Biochemist: An arginine flanked by two more arginines stands out on a loop of our target, a 3'-5' exonuclease from Kribbella.

The target sequence is: MYLNVVDVEATCWDGEPPPGERQEIIEIGLTVVDLVARERVAKHRILVRPATSRVSAFCTELTGLTQDEVDGGISFAEACKELAKTYGSGQFPWASWGDYDRKQFITQCDRTGVRYPFNQVHVNAKLVFTEARGLRRRPGMAKALELAGLPLEGRHHSGADDAWNIAAVVLQLVEAGDWPTPVN

The starting minibinder is: VIDDFSEEELDEIYEKYKEDIDISPYINLSESQVERLIDKLAAAGDYDKLLKAVALYYQNFQLQ

A model of the two together, with the target as the first chain:
């Protein structure tokens, strides 16, 4: 039984996007969690080449990604195909910290006509953590690691590293019996 | 920086700036992007933009 933990970065601007440009996913971080063995078993990074937008200086400041890096990525259509064919994104449940990542995929798949690659079972790990801990505020990932007594591994705000760290919080919830049972 | 605000401070900031949220150029940023924006605005001393970004954060990531 696997769970795909996902974190994305997208193009963004200090202000209105230039004419004809819209947000596009440019990095997909994926950590595969084995729910039976209760361990993170894979860490993947997919760079995605934007079709209609460019990586602004503002976007680089917030994401650490450069235009040169994302130019070397695969298309969004190819990335969704890789998620489905290589990582079983349609077969296994998935999770993210909040709803942003799910909404970004829905919006971009609708706009481009690319088939949505994920299973209908999505868990908002932020809400699960918030409820399990009885918290009034919904913590961002860095605060959740602190509250969980878990280290921040790698570089915060990197999609692959963020997905890896989110998965550590998820595993703590699984160990405590607080993670919801997947239902297809 | 965002974690330094009390619940009362967040409520006051939200009430003051809530009319500006829907027209914010940052309305579509992720939580982590808004957190980094807030850190940058605080470091720059751009306090009007900072408080507007905090109100956006509260609405989009704490109330939903």
């Amino acid at each position: 039984m696997y769970l795909n933990v996902v974190d994305v970065e997208a193009t963004c601007w200090d202000g209105e996007p230039p004419p004809g440009e819209r947000q596009e996913i440019i990095e997909i971080g994926l950590t595969v969690v084995d729910l039976v063995a209760r361990e993170r078993v894979a860490k993947h990074r997919i760079l995605v080449r934007p079709a209609t937008s460019r990586v602004s200086a503002f976007c680089t400041e917030l994401t650490g990604l450069t235009q040169d890096e994302v130019d070397g990525g695969i298309s969004f259509a190819e990335a969704c195909k890789e998620l489905a064919k290589t990582y079983g994104s349609g077969q296994f449940p998935w999770a993210s910290w909040g709803d942003y990542d799910r909404k970004q995929f829905i919006t971009q798949c609708d706009r481009t006509g690319v088939r949505y690659p994920f299973n209908q079972v999505h868990v908002n790990a932020k809400l699960v953590f918030t409820e399990a801990r009885g918290l009034r505020r919904r913590p961002g990932m860095a605060k959740a690691l602190e509250l969980a007594g878990l280290p921040l591994e790698g570089r915060h705000h990197s999609g692959a590293d963020d997905a890896w760290n989110i998965a550590a919080v998820v595993l703590q919830l699984v160990e405590a019996g607080d993670w919801p049972t997947p239902v297809n | 920086v965002i974690d330094d605000f009390s619940e009362e401070e967040l409520d006051e900031i939200y009430e003051k700036y809530k009319e500006d949220i829907d027209i914010s150029p940052y309305i579509n940023l992720s939580e982590s992007q808004v957190e980094r924006l807030i850190d940058k605005l605080a470091a720059a001393g751009d306090y009007d933009k900072l408080l507007k970004a905090v109100a956006l954060y509260y609405q989009n990531f704490q109330l939903q």

What kind of evidence do we have?

Structural biologist: The complexes of target and binder are modeled, and every binding outcome is a prediction drawn from them, with nothing measured. Each mutant is compared with the parent, the best design so far.

Biochemist: What does L29F/L37A do? The binder's loop residue L29 rests against target C12, and L37 in helix 2 against target F58.

Structural biologist: It is predicted to bind far more weakly. No reliable complex emerges, so the new contacts are unknown. Phenylalanine may crowd one hydrophobic contact while alanine leaves the other unfilled, but their effects can't be separated.

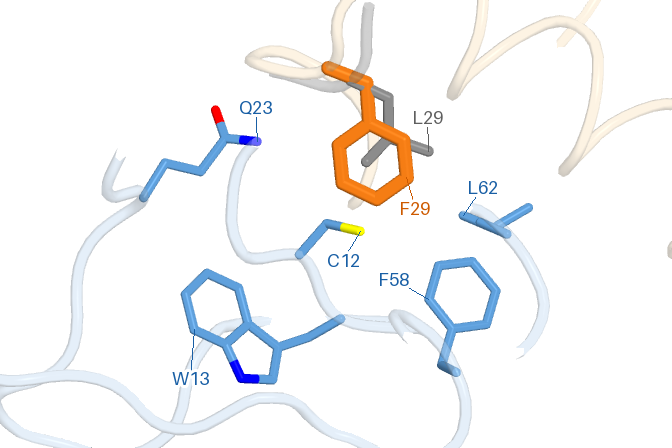
L29F is shown near target C12 and F58, with the old side chain gray, the new one orange and target residues blue. Here and below, any dashes link polar atoms that lie close in one sampled model; the discussion ignores those that don't recur across predictions.

Biochemist: In helix 2, E31 forms a salt bridge with target K126, while the backbone of terminal Q64 hydrogen-bonds to target R138. What about E31K/Q64R?

Structural biologist: Predicted affinity decreases sharply, and the binder can't be placed with confidence. Both mutations bring positive charge toward basic target residues, so repulsion is plausible.

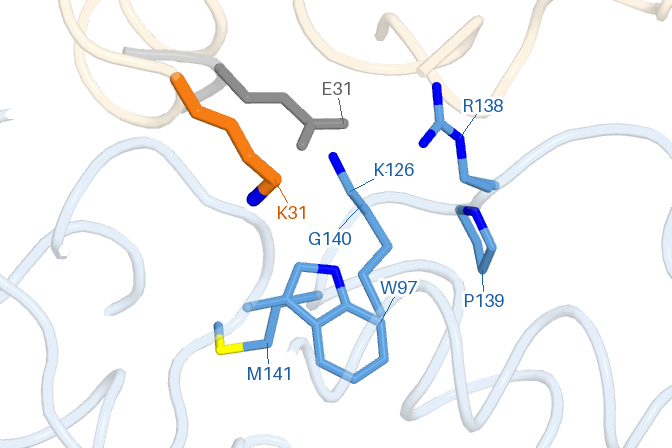
E31K is shown with target W97, K126 and R138.

Biochemist: E7 in helix 1 lies against target R136 and R137, forming a salt bridge with R136. How does E7W fare?

Structural biologist: It is predicted to be neutral and isn't kept. Tryptophan still touches both arginines. New contacts elsewhere, including binder L29 against target F58, may offset the lost bridge.

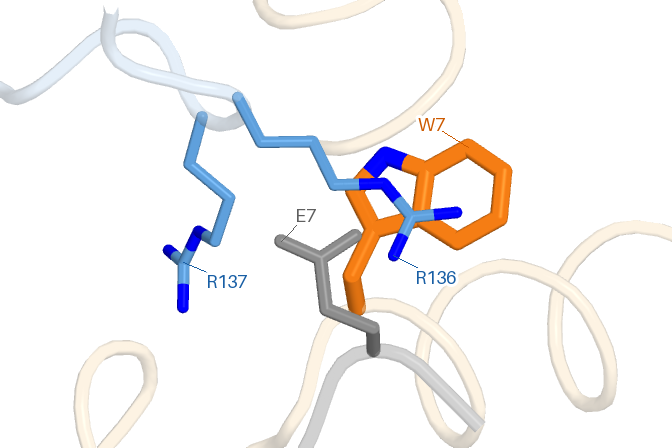
E7W is shown beside target R136 and R137.

Biochemist: And Q62D/L63K? Q62 in helix 3 hydrogen-bonds to the backbone of target R138, a residue that the binder's neighboring L63 only grazes.

Structural biologist: This mutant is predicted to bind more tightly and becomes the parent. D62 lies against target R137, forms a salt bridge with it, and makes a backbone-to-backbone hydrogen bond with R138. K63 still hardly reaches R138, while binder L29 gains contact with target F58. An acid suits this arginine-rich loop, although neither mutation is assessed alone.

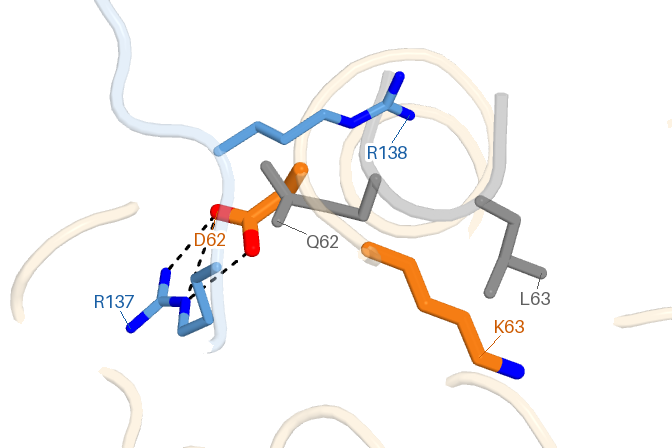
Q62D/L63K is shown with target R137 and R138.

Biochemist: The backbone of binder loop residue N28 hydrogen-bonds to target Q23, and E31 pairs with target K126. What happens with N28S/E31L?

Structural biologist: It is expected to reduce affinity greatly. S28 only brushes Q23, and L31 skims K126 and its surroundings. Binder Q33 also loses its hold on target A10 and C12. Leucine can't form the salt bridge, a likely cost, though S28 may contribute.

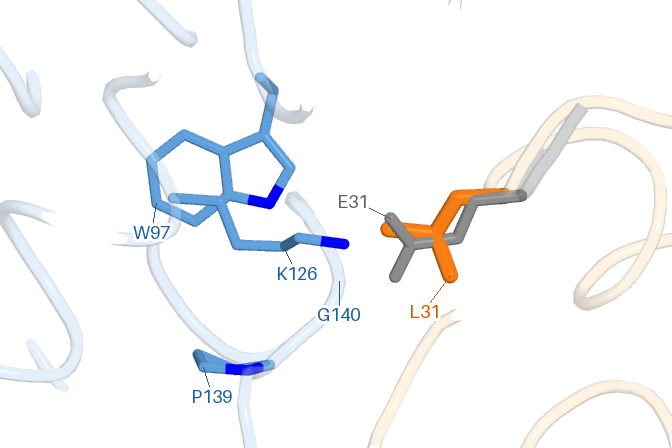
E31L is shown among target W97, K126, P139 and G140.

Biochemist: N28K/S30I changes N28 again, along with loop residue S30, which sits against target Y100. What follows?

Structural biologist: The pair is predicted to be strongly deleterious. There is no trustworthy arrangement to inspect, but larger side chains may not fit where this loop approaches the target.

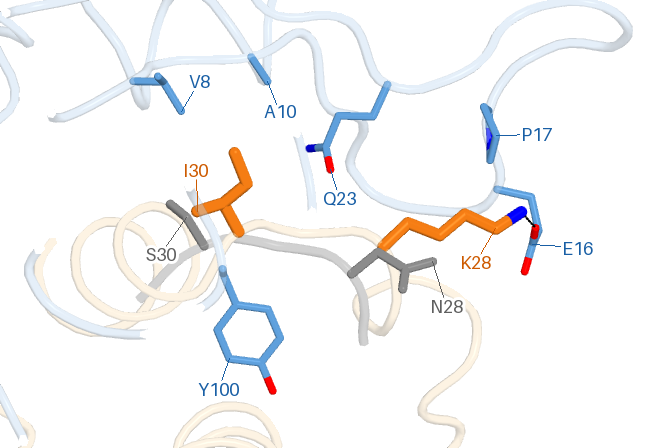
N28K/S30I is shown near target Q23 and Y100.

Biochemist: K40 in helix 2 contacts target E61. What does K40R change?

Structural biologist: Predicted affinity stays about level, so the parent keeps lysine. Arginine forms salt bridges with target D14 and E61 and touches F58. The cost of removing water from those charges may cancel the gain.

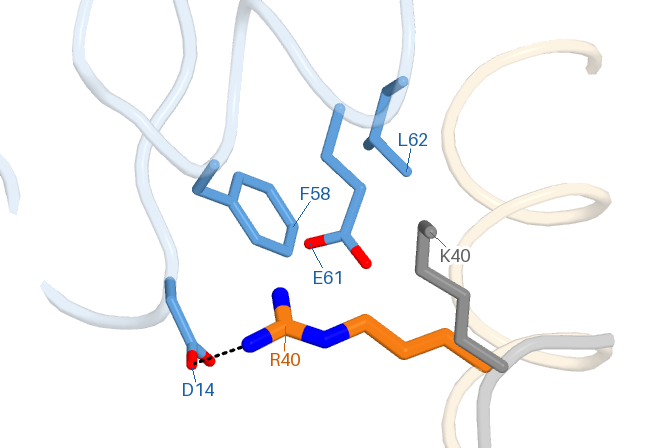
K40R is shown with target D14, F58 and E61.

Biochemist: A42, also in helix 2, has no lasting contact with the target. What about A42L?

Structural biologist: It is predicted to be helpful and is carried forward. Leucine makes no lasting contact either, but the backbone of binder N60 gains a hydrogen bond to target R138. The effect may be indirect, perhaps through the binder's own packing.

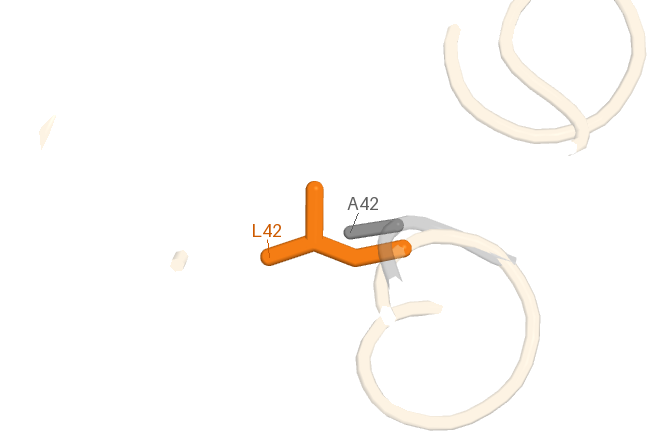
A42L is shown with no target residue close enough to draw.

Biochemist: D3, in the binder's opening loop, leans on target K143. Does D3E matter?

Structural biologist: It is predicted to be harmless, with no real gain, and D3 stays. Glutamate keeps the charge and the K143 contact, so either length seems acceptable.

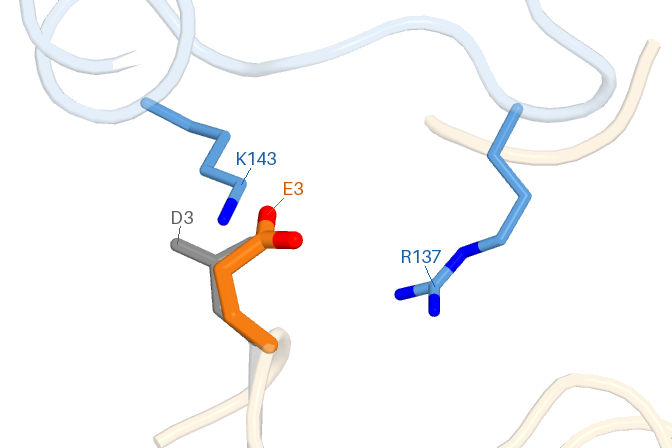
D3E is shown near target R137 and K143.

Biochemist: And A53T, at a helix 3 position without a persistent target contact?

Structural biologist: Expected affinity is essentially unchanged, and the mutation is left behind. Threonine doesn't engage the target either, which may be why it is tolerated.

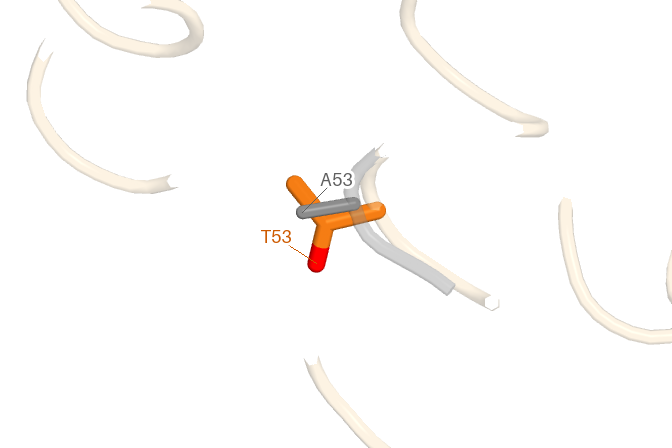
A53T is shown without any nearby target residue.

Biochemist: D22 in helix 1 likewise lacks a regular partner on the target. How does D22E do?

Structural biologist: Predicted affinity increases, and this mutant becomes the parent. E22 has no regular partner either, so the contacts don't explain the gain.

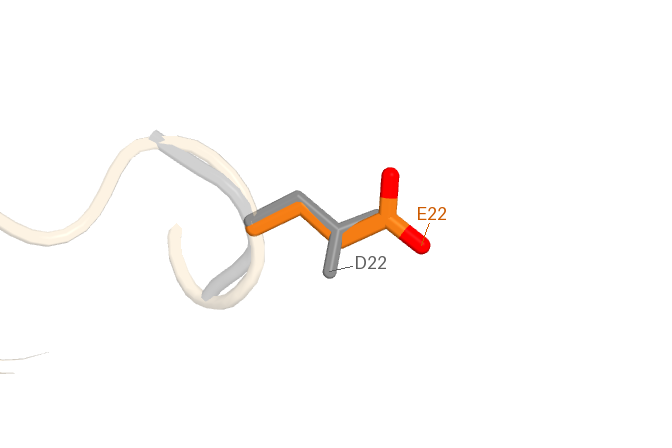
D22E is shown with no target residue in drawing range.

Biochemist: The binder's loop residue P25 nestles against target G15. What comes of P25M?

Structural biologist: It is predicted to bind more weakly. Methionine still touches G15, so the loss may reflect proline's ability to restrain the loop's shape.

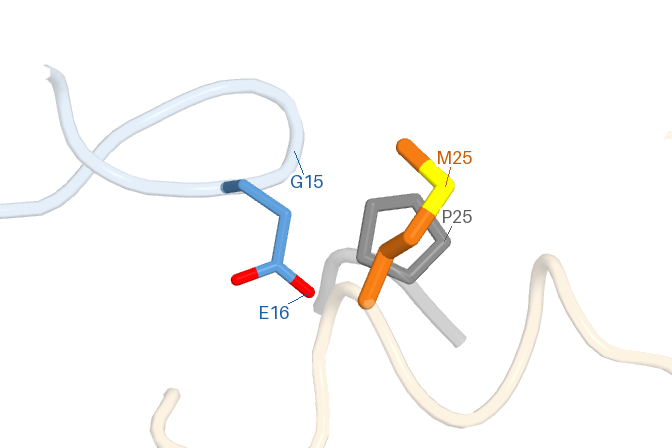
P25M is shown beside target G15 and E16.

Biochemist: S32 in helix 2 hydrogen-bonds to target H157. What about S32Y?

Structural biologist: That is predicted to be very harmful. Tyrosine loses the bond and only brushes target E9 and L62, while binder I2 loses its backbone hydrogen bond to target R137. The ring may be too bulky here, shifting how the binder sits.

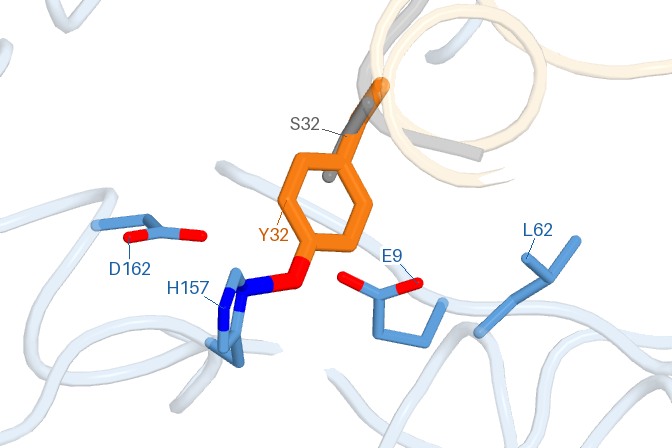
S32Y is shown with target E9, L62 and H157.

Biochemist: F61 in helix 3 hydrogen-bonds through its backbone to target K126. How does F61M compare?

Structural biologist: Predicted affinity decreases steeply. M61 instead touches target R137 and bonds to the backbone of R138. Binder Y58 gains contacts with R137, but I2 and F5 lose their backbone bonds to it. Phenylalanine may hold this region in an arrangement that the new contacts can't replace.

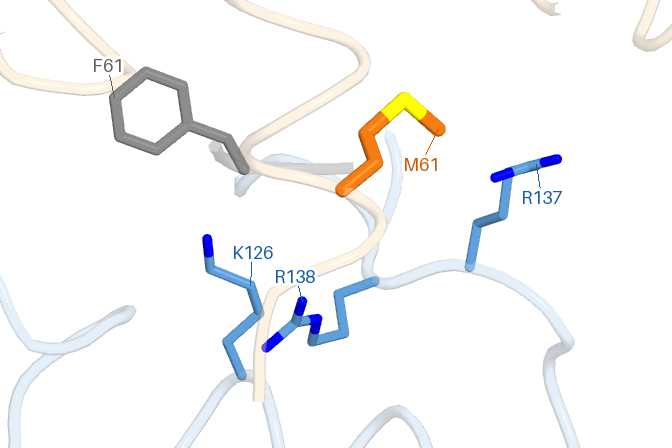
F61M is shown near target K126, R137 and R138.

Biochemist: What does E31Q/S32Y do, changing the binder's partners for target K126 and H157 together?

Structural biologist: It is expected to reduce affinity severely. Q31 hydrogen-bonds to K126 without a salt bridge, and Y32 now rests against target H156 and H157, hydrogen-bonding to the latter. Yet binder Q33 loses target A10 and C12, and N60 loses its bond to target R138. Both Y32 mutants fare poorly, with or without the H157 bond, suggesting that bulk disrupts other contacts. The lost charge may also matter.

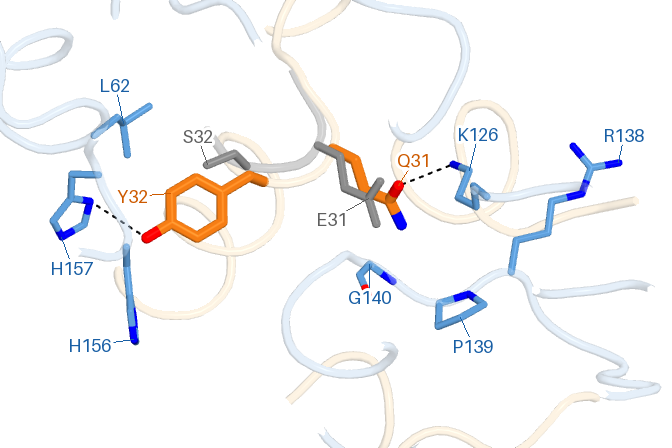
E31Q/S32Y is shown with target K126, H156 and H157.

Biochemist: Which design comes out best overall?

Structural biologist: The one carrying D22E/A42L/Q62D/L63K. Its interface is modeled with confidence, and it is predicted to bind far more tightly than the starting design.

Its sequence is: VIDDFSEEELDEIYEKYKEDIEISPYINLSESQVERLIDKLLAAGDYDKLLKAVALYYQNFDKQ

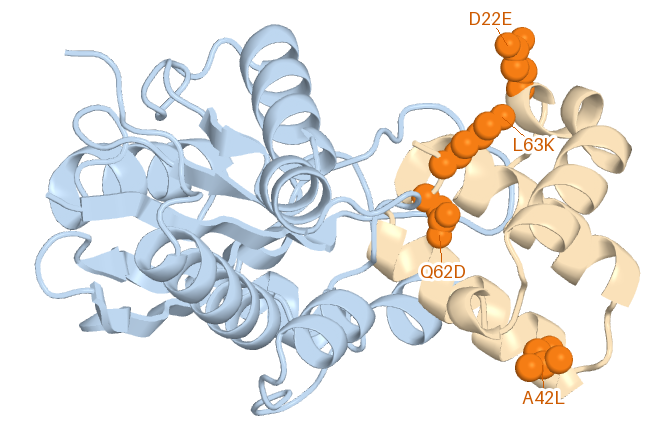
The whole complex is shown with the target pale blue, the binder pale orange and the D22E/A42L/Q62D/L63K side chains as orange spheres.

Biochemist: So what does this target want from a binder?

Structural biologist: The predictions favor acids facing its basic residues, with binder E31 at target K126 and D62 at target R137. They also favor leucines at binder positions 29 and 37 over the hydrophobic patch of target C12 and F58. Both preferences rest on paired mutations.

Small residues appear to suit binder positions 30 and 32, beside target Y100 and H157. Binder Y26, Q33 and R36 add packing and hydrogen bonds, though no mutation probes them. Both ends of the binder offer backbone hydrogen bonds to target R137 or R138. The predictions also favor binder P25 and F61, perhaps for shape, and E22 and L42 without direct contact.

They argue against removing or reversing the charge at position 31, adding bulk around positions 28 to 32, and trading established contacts for new ones merely because those look attractive.